Nanobody substitutions against a Marinomonas OmpA family protein

The nanobody covers a glutamine-rich helical face and the neighbouring strands of its target, an OmpA family protein from Marinomonas. All structures and changes in binding described here come from computation, not measurement.

Target sequence: MTLQGCPEESNSLLSMDMQILFKPNSYRVSPRFYGKIQQLADFLRSHPDTKVRIEGHTDNRGSAADNQQLSQDRAQAISDILIDKFKIASHRVTAIGYGDSQPVASNETPEGQMKNRRVVAEVLSNQTRQLKKWTIYSVDQDIQ

Starting nanobody: EVQLVESGGGLVQAGGSLRLSCVASGIISSKDPMAWYRQPPGNERDWVATIVDGQTAYADSVKGRFTVSRDNAKNTLYLQMNSLEPEDTATYYCWDGKRKIWGQGTLVTVSS

Backbone model:
């Protein structure tokens, strides 16, 4: 788990890799991915005491500053869809970009770079602070 | 229309501390992502820290030494910098991720 390096006090119940593809240097979300965002929204509706942190990540290509801005914009785009299209209360959604600072695979191979280009939903519950399950990392599982 | 003005930079000895401020001329929401960047002399601008909705993220090089915070009543973003090292010497910029605007920067010089 990438959180082994002294994680901040987090109450994550579920981590989901959104598997949303962006064009290079773009943060526009194609409507064909709205189904994955709807699955997250349905989960949040089913668990009204939860919040979600949308985390943007890049590979290490390009400047770190640009990667940070792009990852923030990508996370914000998904957050906006949750709020505006799927009507999740805005206080329940936070978008934060990490740029290339949180790799989950080697940036020295194309396969590792692809794994690092991701948006992750971390669903959090205040009720389970000490019961939170440390999500080892974003996996390619879909929420059913 | 919204402008960002950084202050608090200056000369400090290694090991010392500084607190930077970034005052916005308009109202900023806690939901707006706000960040600090820095540009060392002769180098590219690097990301330092982000705050949005009370949640924070830090570059590895500053984690544990720098703290970003915001005071919504004052429309002000802060960067508390502790245990400063010469490599922290840079012009520090405030960034509003919602409006995609930069401040003009404040220079921090850390001497040995």
């Amino acid at each position: 788990m990438t959180l082994q390096g002294c994680p901040e006090e987090s109450n994550s119940l579920l981590s989901m890799d959104m598997q949303i593809l962006f064009k290079p240097n773009s943060y526009r979300v194609s409507p064909r991915f709205y189904g994955k965002i709807q699955q997250l929204a349905d989960f949040l509706r089913s668990h009204p005491d939860t919040k979600v942190r949308i985390e943007g990540h890049t590979d290490n290509r390009g400047s770190a500053a640009d990667n940070q801005q792009l990852s923030q914009d990508r996370a914000q785009a998904i957050s906006d869809i949750l709020i505006d299209k799927f009507k999740i209360a805005s206080h329940r959604v936070t978008a934060i970009g990490y740029g290339d600072s949180q790799p989950v695979a080697s940036n020295e191979t194309p396969e590792g770079q692809m794994k690092n280009r991701r948006v992750v939903a971390e669903v959090l519950s205040n009720q389970t602070r000490q019961l939170k399950k440390w999500t080892i990392y974003s996996v390619d599982q879909d929420i059913q | 229309e919204v402008q960002l003005v950084e202050s608090g930079g200056g000369l400090v000895q290694a090991g010392g501390s500084l607190r930077l401020s970034c005052v916005a001329s308009g109202i900023i929401s806690s939901k707006d992502p706000m960040a600090w960047y820095r540009q060392p002399p002769g180098n590219e601008r690097d990301w330092v820290a982000t705050i949005v909705d009370g949640q924070t993220a830090y570059a590895d090089s500053v984690k544990g030494r720098f703290t970003v915070s915001r005071d919504n009543a004052k429309n002000t973003l802060y960067l508390q910098m502790n245990s400063l090292e010469p490599e922290d010497t840079a012009t520090y910029y405030c960034w509003d991720g919602k409006r995609k605007i930069w401040g003009q920067g404040t220079l921090v010089t850390v001497s040995s």

Numbering runs sequentially along each chain, without an antibody scheme. Substitutions are always in the binder, and each variant is compared with its parent, the best design so far.

1. In the binder, P33 of CDR1 rests against target Q72, and G97 of CDR3 only grazes target D73. Is there any binding benefit from P33A/G97Y? Yes, a predicted benefit, and this variant becomes the parent. Y97 lies against target Q69 and Q72, while A33 only brushes Q72. Binder Q55 gains a hydrogen bond to target T94, though binder T50 and D53 lose theirs to Q68 and T94. The ring plausibly covers helix surface that glycine left bare, but neither substitution is tested alone.

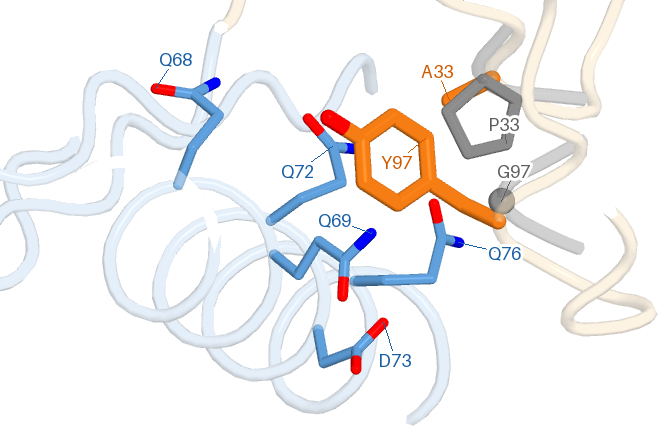
P33A/G97Y beside target Q69, Q72 and D73, with old side chains gray, new ones orange and target residues blue. Only one of the repeated predictions is pictured each time, with dashes for its possible hydrogen bonds; only those that persist from model to model count as bonds in the text.

2. Binder D53, in CDR2, now makes only glancing contact with target H91 and T94. If D53N were adopted, would it be worth keeping? Yes, predicted binding improves, and it is carried forward. N53 sits against target T94 and hydrogen-bonds to the backbone of S90 and V93. The likely reason is that an amide can donate hydrogen bonds to backbone carbonyls, which a carboxylate cannot.

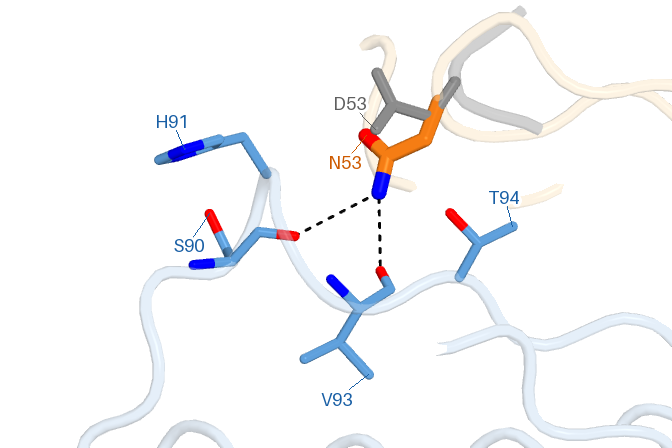
D53N with target S90, H91, V93 and T94.

3. In this parent, binder A33 nestles against target Q72. How does A33L change binding? It erodes predicted binding, so alanine stays. Leucine still meets Q72, but binder Y37 loses target A65 and Q69, and binder W95 loses Q69. New contacts from binder W47 to target Y98 and binder Y97 to target D73 do not compensate. The extra bulk may shift how the binder sits on the helix.

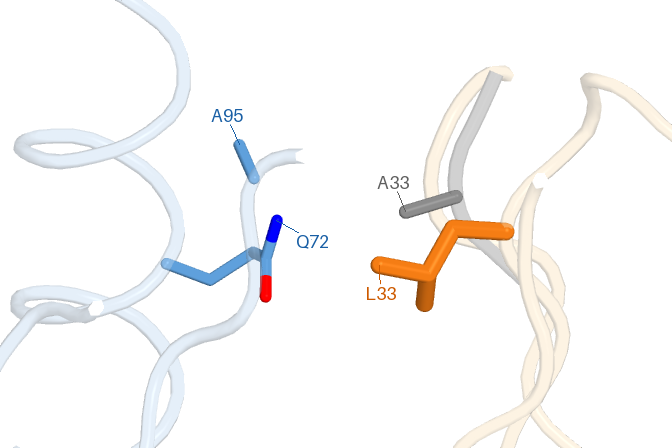
A33L with target Q72 and A95.

4. Binder T50, in CDR2, lightly touches target Q68 and Q72. What happens to predicted affinity with T50S? It falls sharply. Serine still grazes Q68, and so small a change in contacts does not explain the loss.

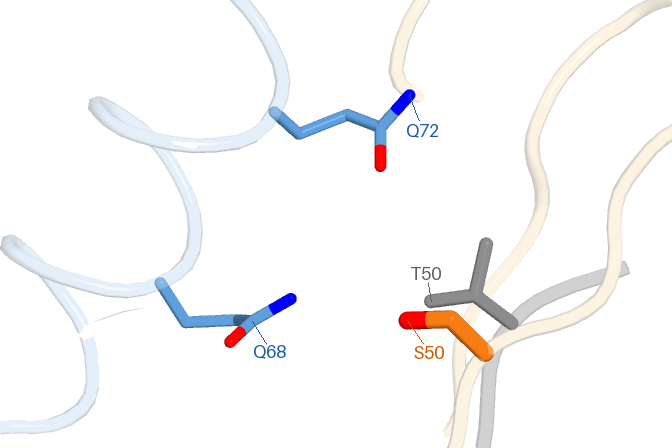
T50S with target Q68 and Q72.

5. Binder K98, in CDR3, has no lasting contact with the target. Where does K98R land relative to the parent? Above it in predicted binding, so it becomes the new parent. R98 lies along target Q76 and forms a salt bridge with D80. Both side chains are positive, so arginine's longer reach and broad guanidinium group probably make the difference.

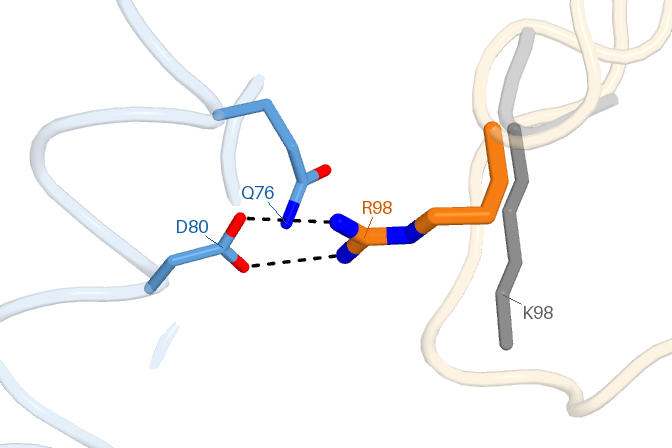
K98R with target Q76 and D80.

6. Binder T50 skims target Q68 and Q72, while binder R98 engages target Q76 and D80. True or false: T50K/R98S makes a weaker binder? True, it is predicted to be much weaker, and the parent stands. No reliable bound arrangement emerges. Serine cannot form the salt bridge and lysine may crowd position 50, but their effects cannot be separated.

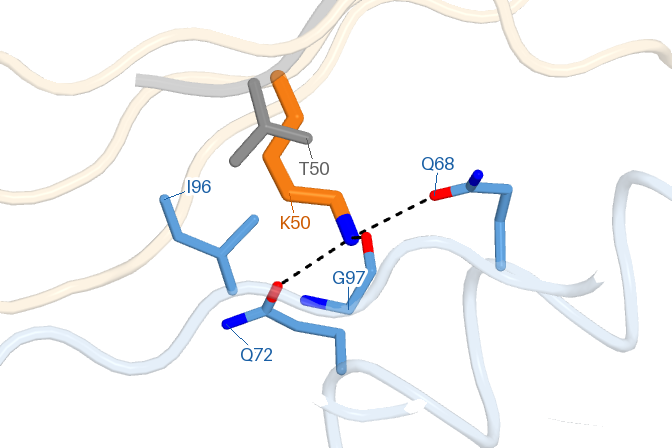
T50K with target Q68, Q72, I96 and G97.

7. Binder N53 hydrogen-bonds to target T94 and to the backbone of S90 and V93. Does N53I bring any benefit? None; it is a predicted liability. Isoleucine hardly reaches T94. Binder Q55 also loses its hydrogen bonds to target R53 and T94, and binder R98 leaves target Q76, although binder W102 picks up target Q69. A hydrocarbon side chain cannot replace the amide's bonds, which probably steady CDR2.

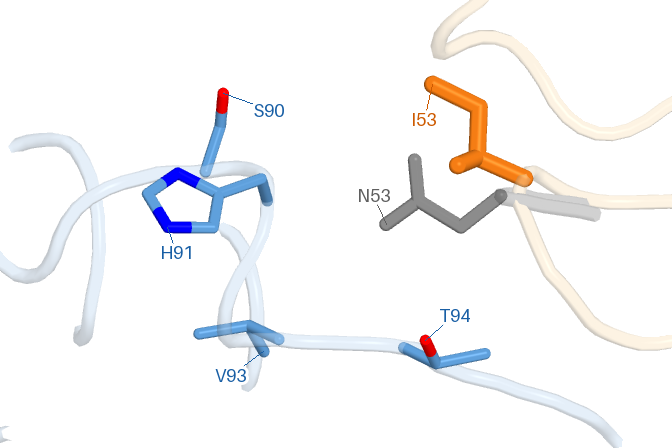
N53I with target S90, H91, V93 and T94.

8. Binder A57, in CDR2, sits against target Y98. Would A57D be worth keeping? No, predicted binding declines steeply. The nanobody adopts a different pose, in which D57 hydrogen-bonds to target Y34. A charged group is probably unwelcome where a methyl met an aromatic ring.

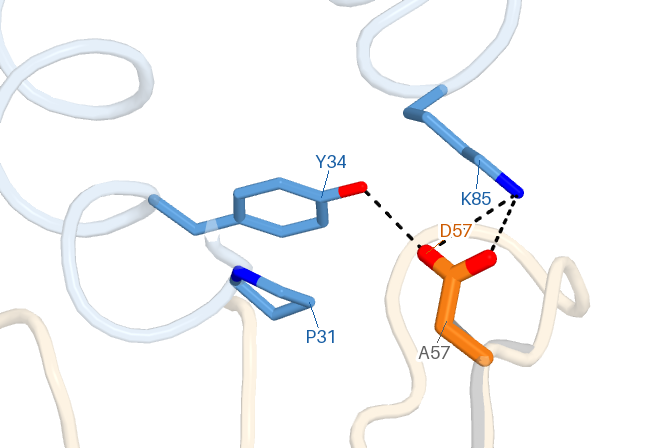
A57D with target P31, Y34 and K85, and the parent superimposed.

9. Binder R98 runs past target Q76 to pair with D80. What does R98W do to binding? It severely erodes it in the prediction. The binder settles elsewhere, with W98 against target K51, V52, R53, V93 and T94. Tryptophan cannot pair with D80 and may favor another surface, where its many contacts bring no advantage.

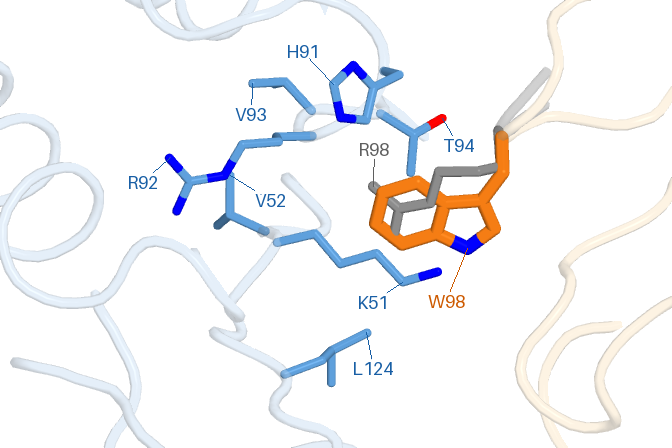
R98W with target K51, V52, V93 and T94, and the parent superimposed.

10. Binder N53 bonds to target S90, V93 and T94, and binder R98 contacts target Q76 and D80. How does predicted affinity respond to N53L/R98N? It drops a long way. The model cannot place the binder with confidence. Removing polar anchors from both CDR2 and CDR3 is a plausible cause, though this variant cannot apportion the loss.

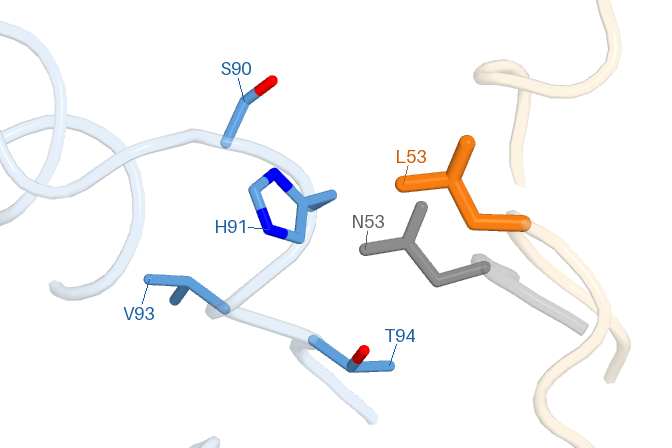
N53L with target S90, H91, V93 and T94.

11. The ring of binder Y97 covers target Q69 and Q72. Where does Y97P land against the parent? Far below it in predicted binding. No dependable pose is found. Proline removes the aromatic surface and restricts the backbone, so it may also distort CDR3.

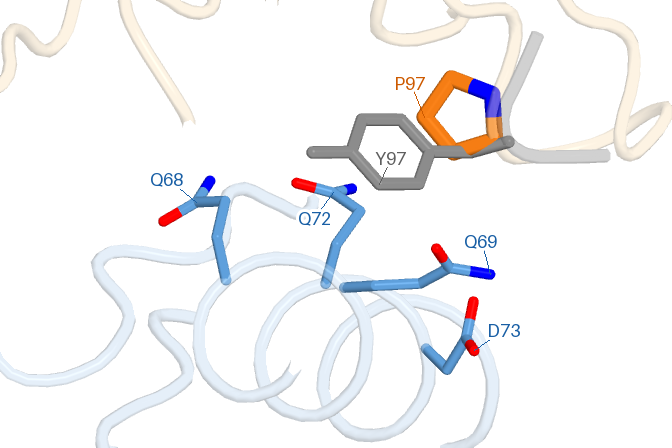
Y97P with target Q68, Q69, Q72 and D73.

12. The methyl group of binder A57 meets target Y98. True or false: A57G weakens binding? True, and the predicted loss is large. Glycine keeps no stable contact, and binder Q55 loses its hydrogen bonds to target R53 and T94, while binder K100 gains contact with target Y27. Together with A57D, this suggests that the small nonpolar side chain helps seat CDR2.

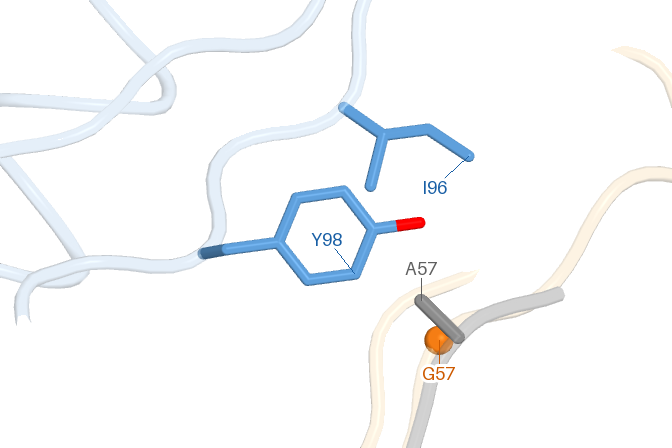
A57G with target I96 and Y98.

13. In CDR3, binder W95 leans on target Q69, and binder Y97 on Q69 and Q72. Is anything gained from W95L/Y97E? No, the pair is a serious predicted liability. L95 scarcely touches Q69, and E97 keeps Q72 but brings negative charge close to target D73. Binder N53 and Q55 lose hydrogen bonds to target S90 and T94, respectively. Lost aromatic surface and charge repulsion may both contribute.

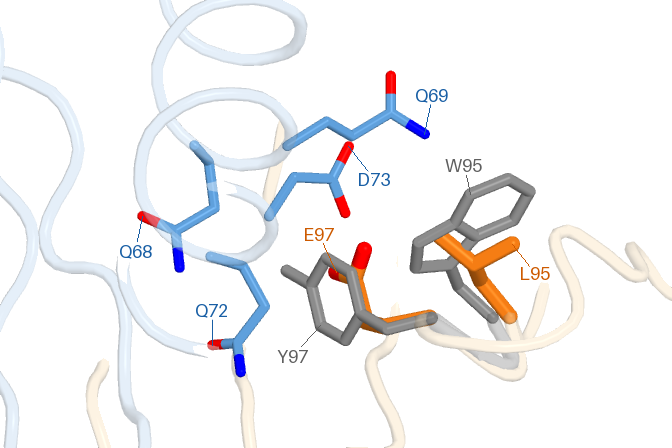
W95L/Y97E with target Q68, Q69, Q72 and D73.

14. Binder T50 lies at the fringe of target Q68 and Q72. If T50N were adopted, would it earn its place? No, computed binding declines greatly. The complex has no trustworthy pose. Since serine also fares badly, threonine's branched shape may support the binder's local structure, but the contacts cannot establish this.

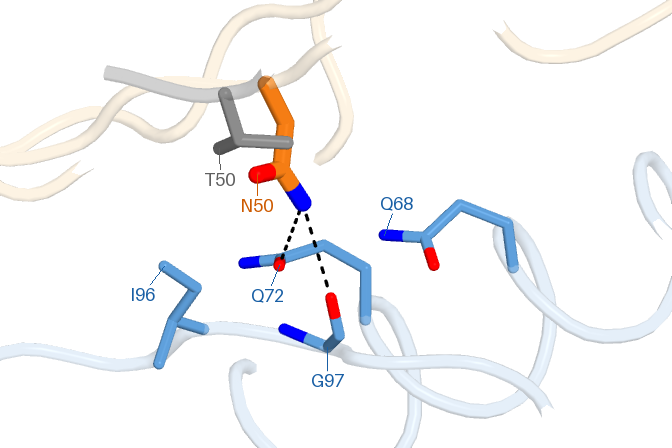
T50N with target Q68, Q72, I96 and G97.

15. Binder R98 touches target Q76 and balances the charge of D80. How does R98L alter binding? It cuts predicted binding heavily. Leucine finds no consistent partner, binder Y37 loses target A65 and Q68, and binder N53 loses its bond to target S90. A shorter, nonpolar side chain seems ill suited to this polar site, and the effect spreads across the interface.

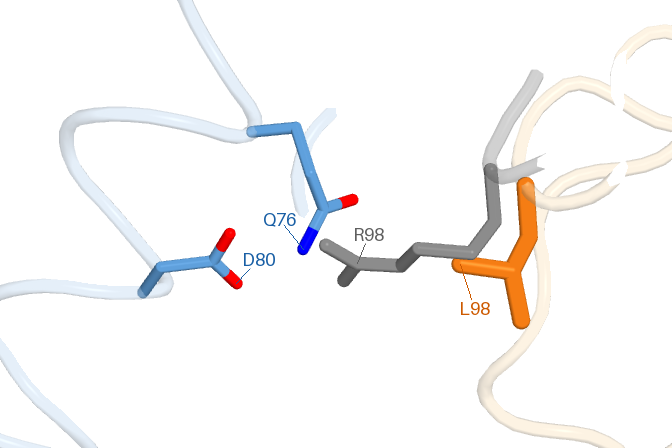
R98L with target Q76 and D80.

16. Binder K100, in CDR3, forms a salt bridge with target D73. What change in predicted affinity follows K100Y? It falls markedly. Y100 contacts target Q69 and hydrogen-bonds to D73. Binder W95 and Y97 gain hydrogen bonds to target Q69 and Q68, respectively, while binder A33 loses target Q72. These neutral bonds apparently cannot replace the charge pair.

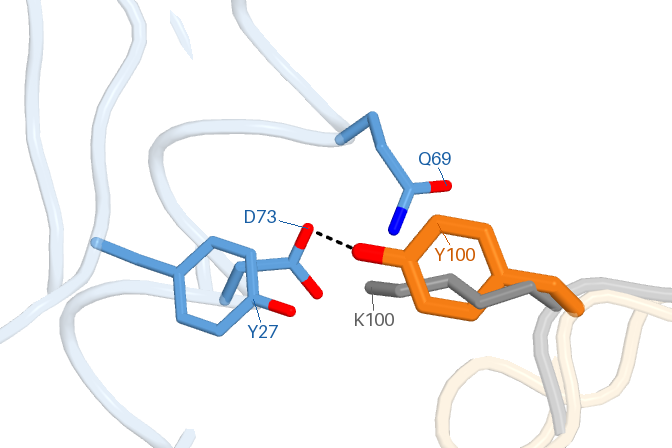
K100Y with target Y27, Q69 and D73.

17. Binder R98 reaches across target Q76 to D80. Where does R98N alone land relative to the parent? Below it in predicted binding. Asparagine just brushes Q76 and makes no salt bridge. The loss is milder than with leucine or tryptophan, perhaps because a small polar group is easier to accommodate here.

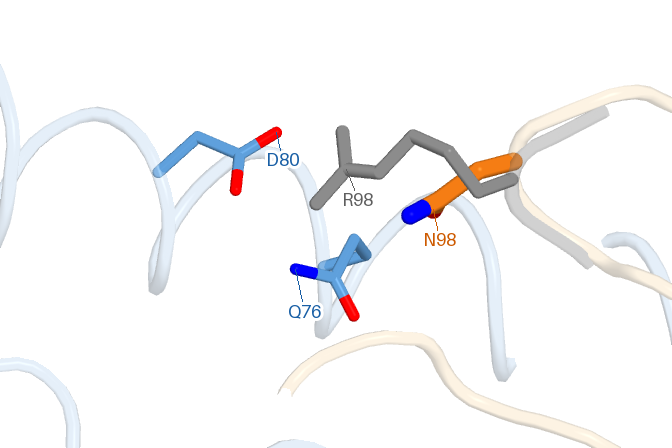
R98N with target Q76 and D80.

18. Binder N53 bonds to target S90, V93 and T94, and binder Y97 rests on target Q69 and Q72. True or false: N53L/Y97N weakens binding? True, the variant is predicted to be weaker, and the parent is retained. L53 contacts target H91 and T94 without hydrogen bonds. N97 keeps Q72 and bonds to target D73, but gives up Q69. Either substitution could account for the decline.

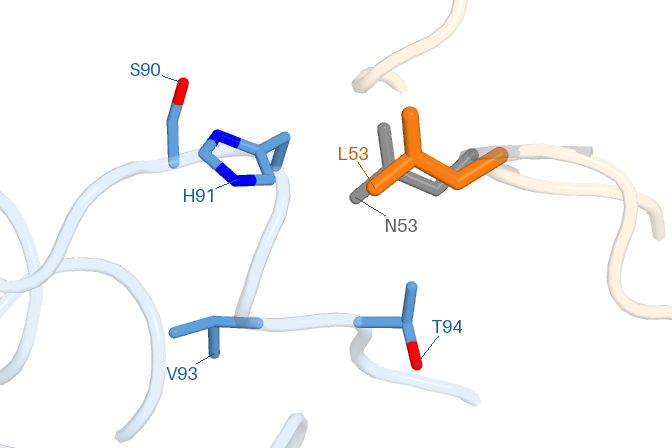
N53L with target S90, H91, V93 and T94.

The best design overall is variant 5, which carries P33A/D53N/G97Y/K98R. It is predicted to bind far better than the starting nanobody, with a confidently modelled interface.

Final nanobody: EVQLVESGGGLVQAGGSLRLSCVASGIISSKDAMAWYRQPPGNERDWVATIVNGQTAYADSVKGRFTVSRDNAKNTLYLQMNSLEPEDTATYYCWDYRRKIWGQGTLVTVSS

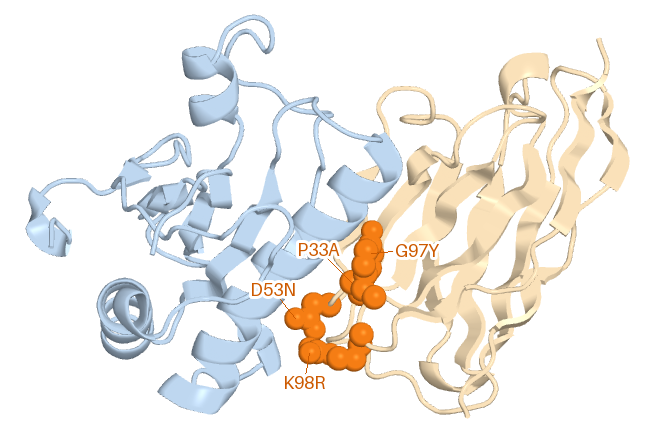
The final complex, with the target pale blue, the binder pale orange and side chains that differ from the start as orange spheres.

Along the target's helix, the predictions favor positive side chains facing the aspartates: binder R98 for target D80 and binder K100 for target D73. They also favor aromatic cover for the glutamines, with binder W95 and Y97 over target Q69 and Q72, although the evidence comes mostly from paired substitutions. Framework Y37 and W47, never varied, cover target A65 and Q68.

Along the strands, the predictions favor neutral amides. Binder N53 bonds to target T94 and the backbone of S90 and V93, while binder Q55 bonds to target R53 and T94. Binder V52 adds nonpolar contact with target I96. Alanine suits binder positions 33 and 57, facing target Q72 and Y98, and threonine is preferred at binder position 50 despite its faint contacts.

The predicted liabilities in the binder are uncharged residues at 98 or 100, acidic or aliphatic ones at 53, leucine's bulk at 33, aspartate or glycine at 57, serine or asparagine at 50, and proline, or probably negative charge, at 97.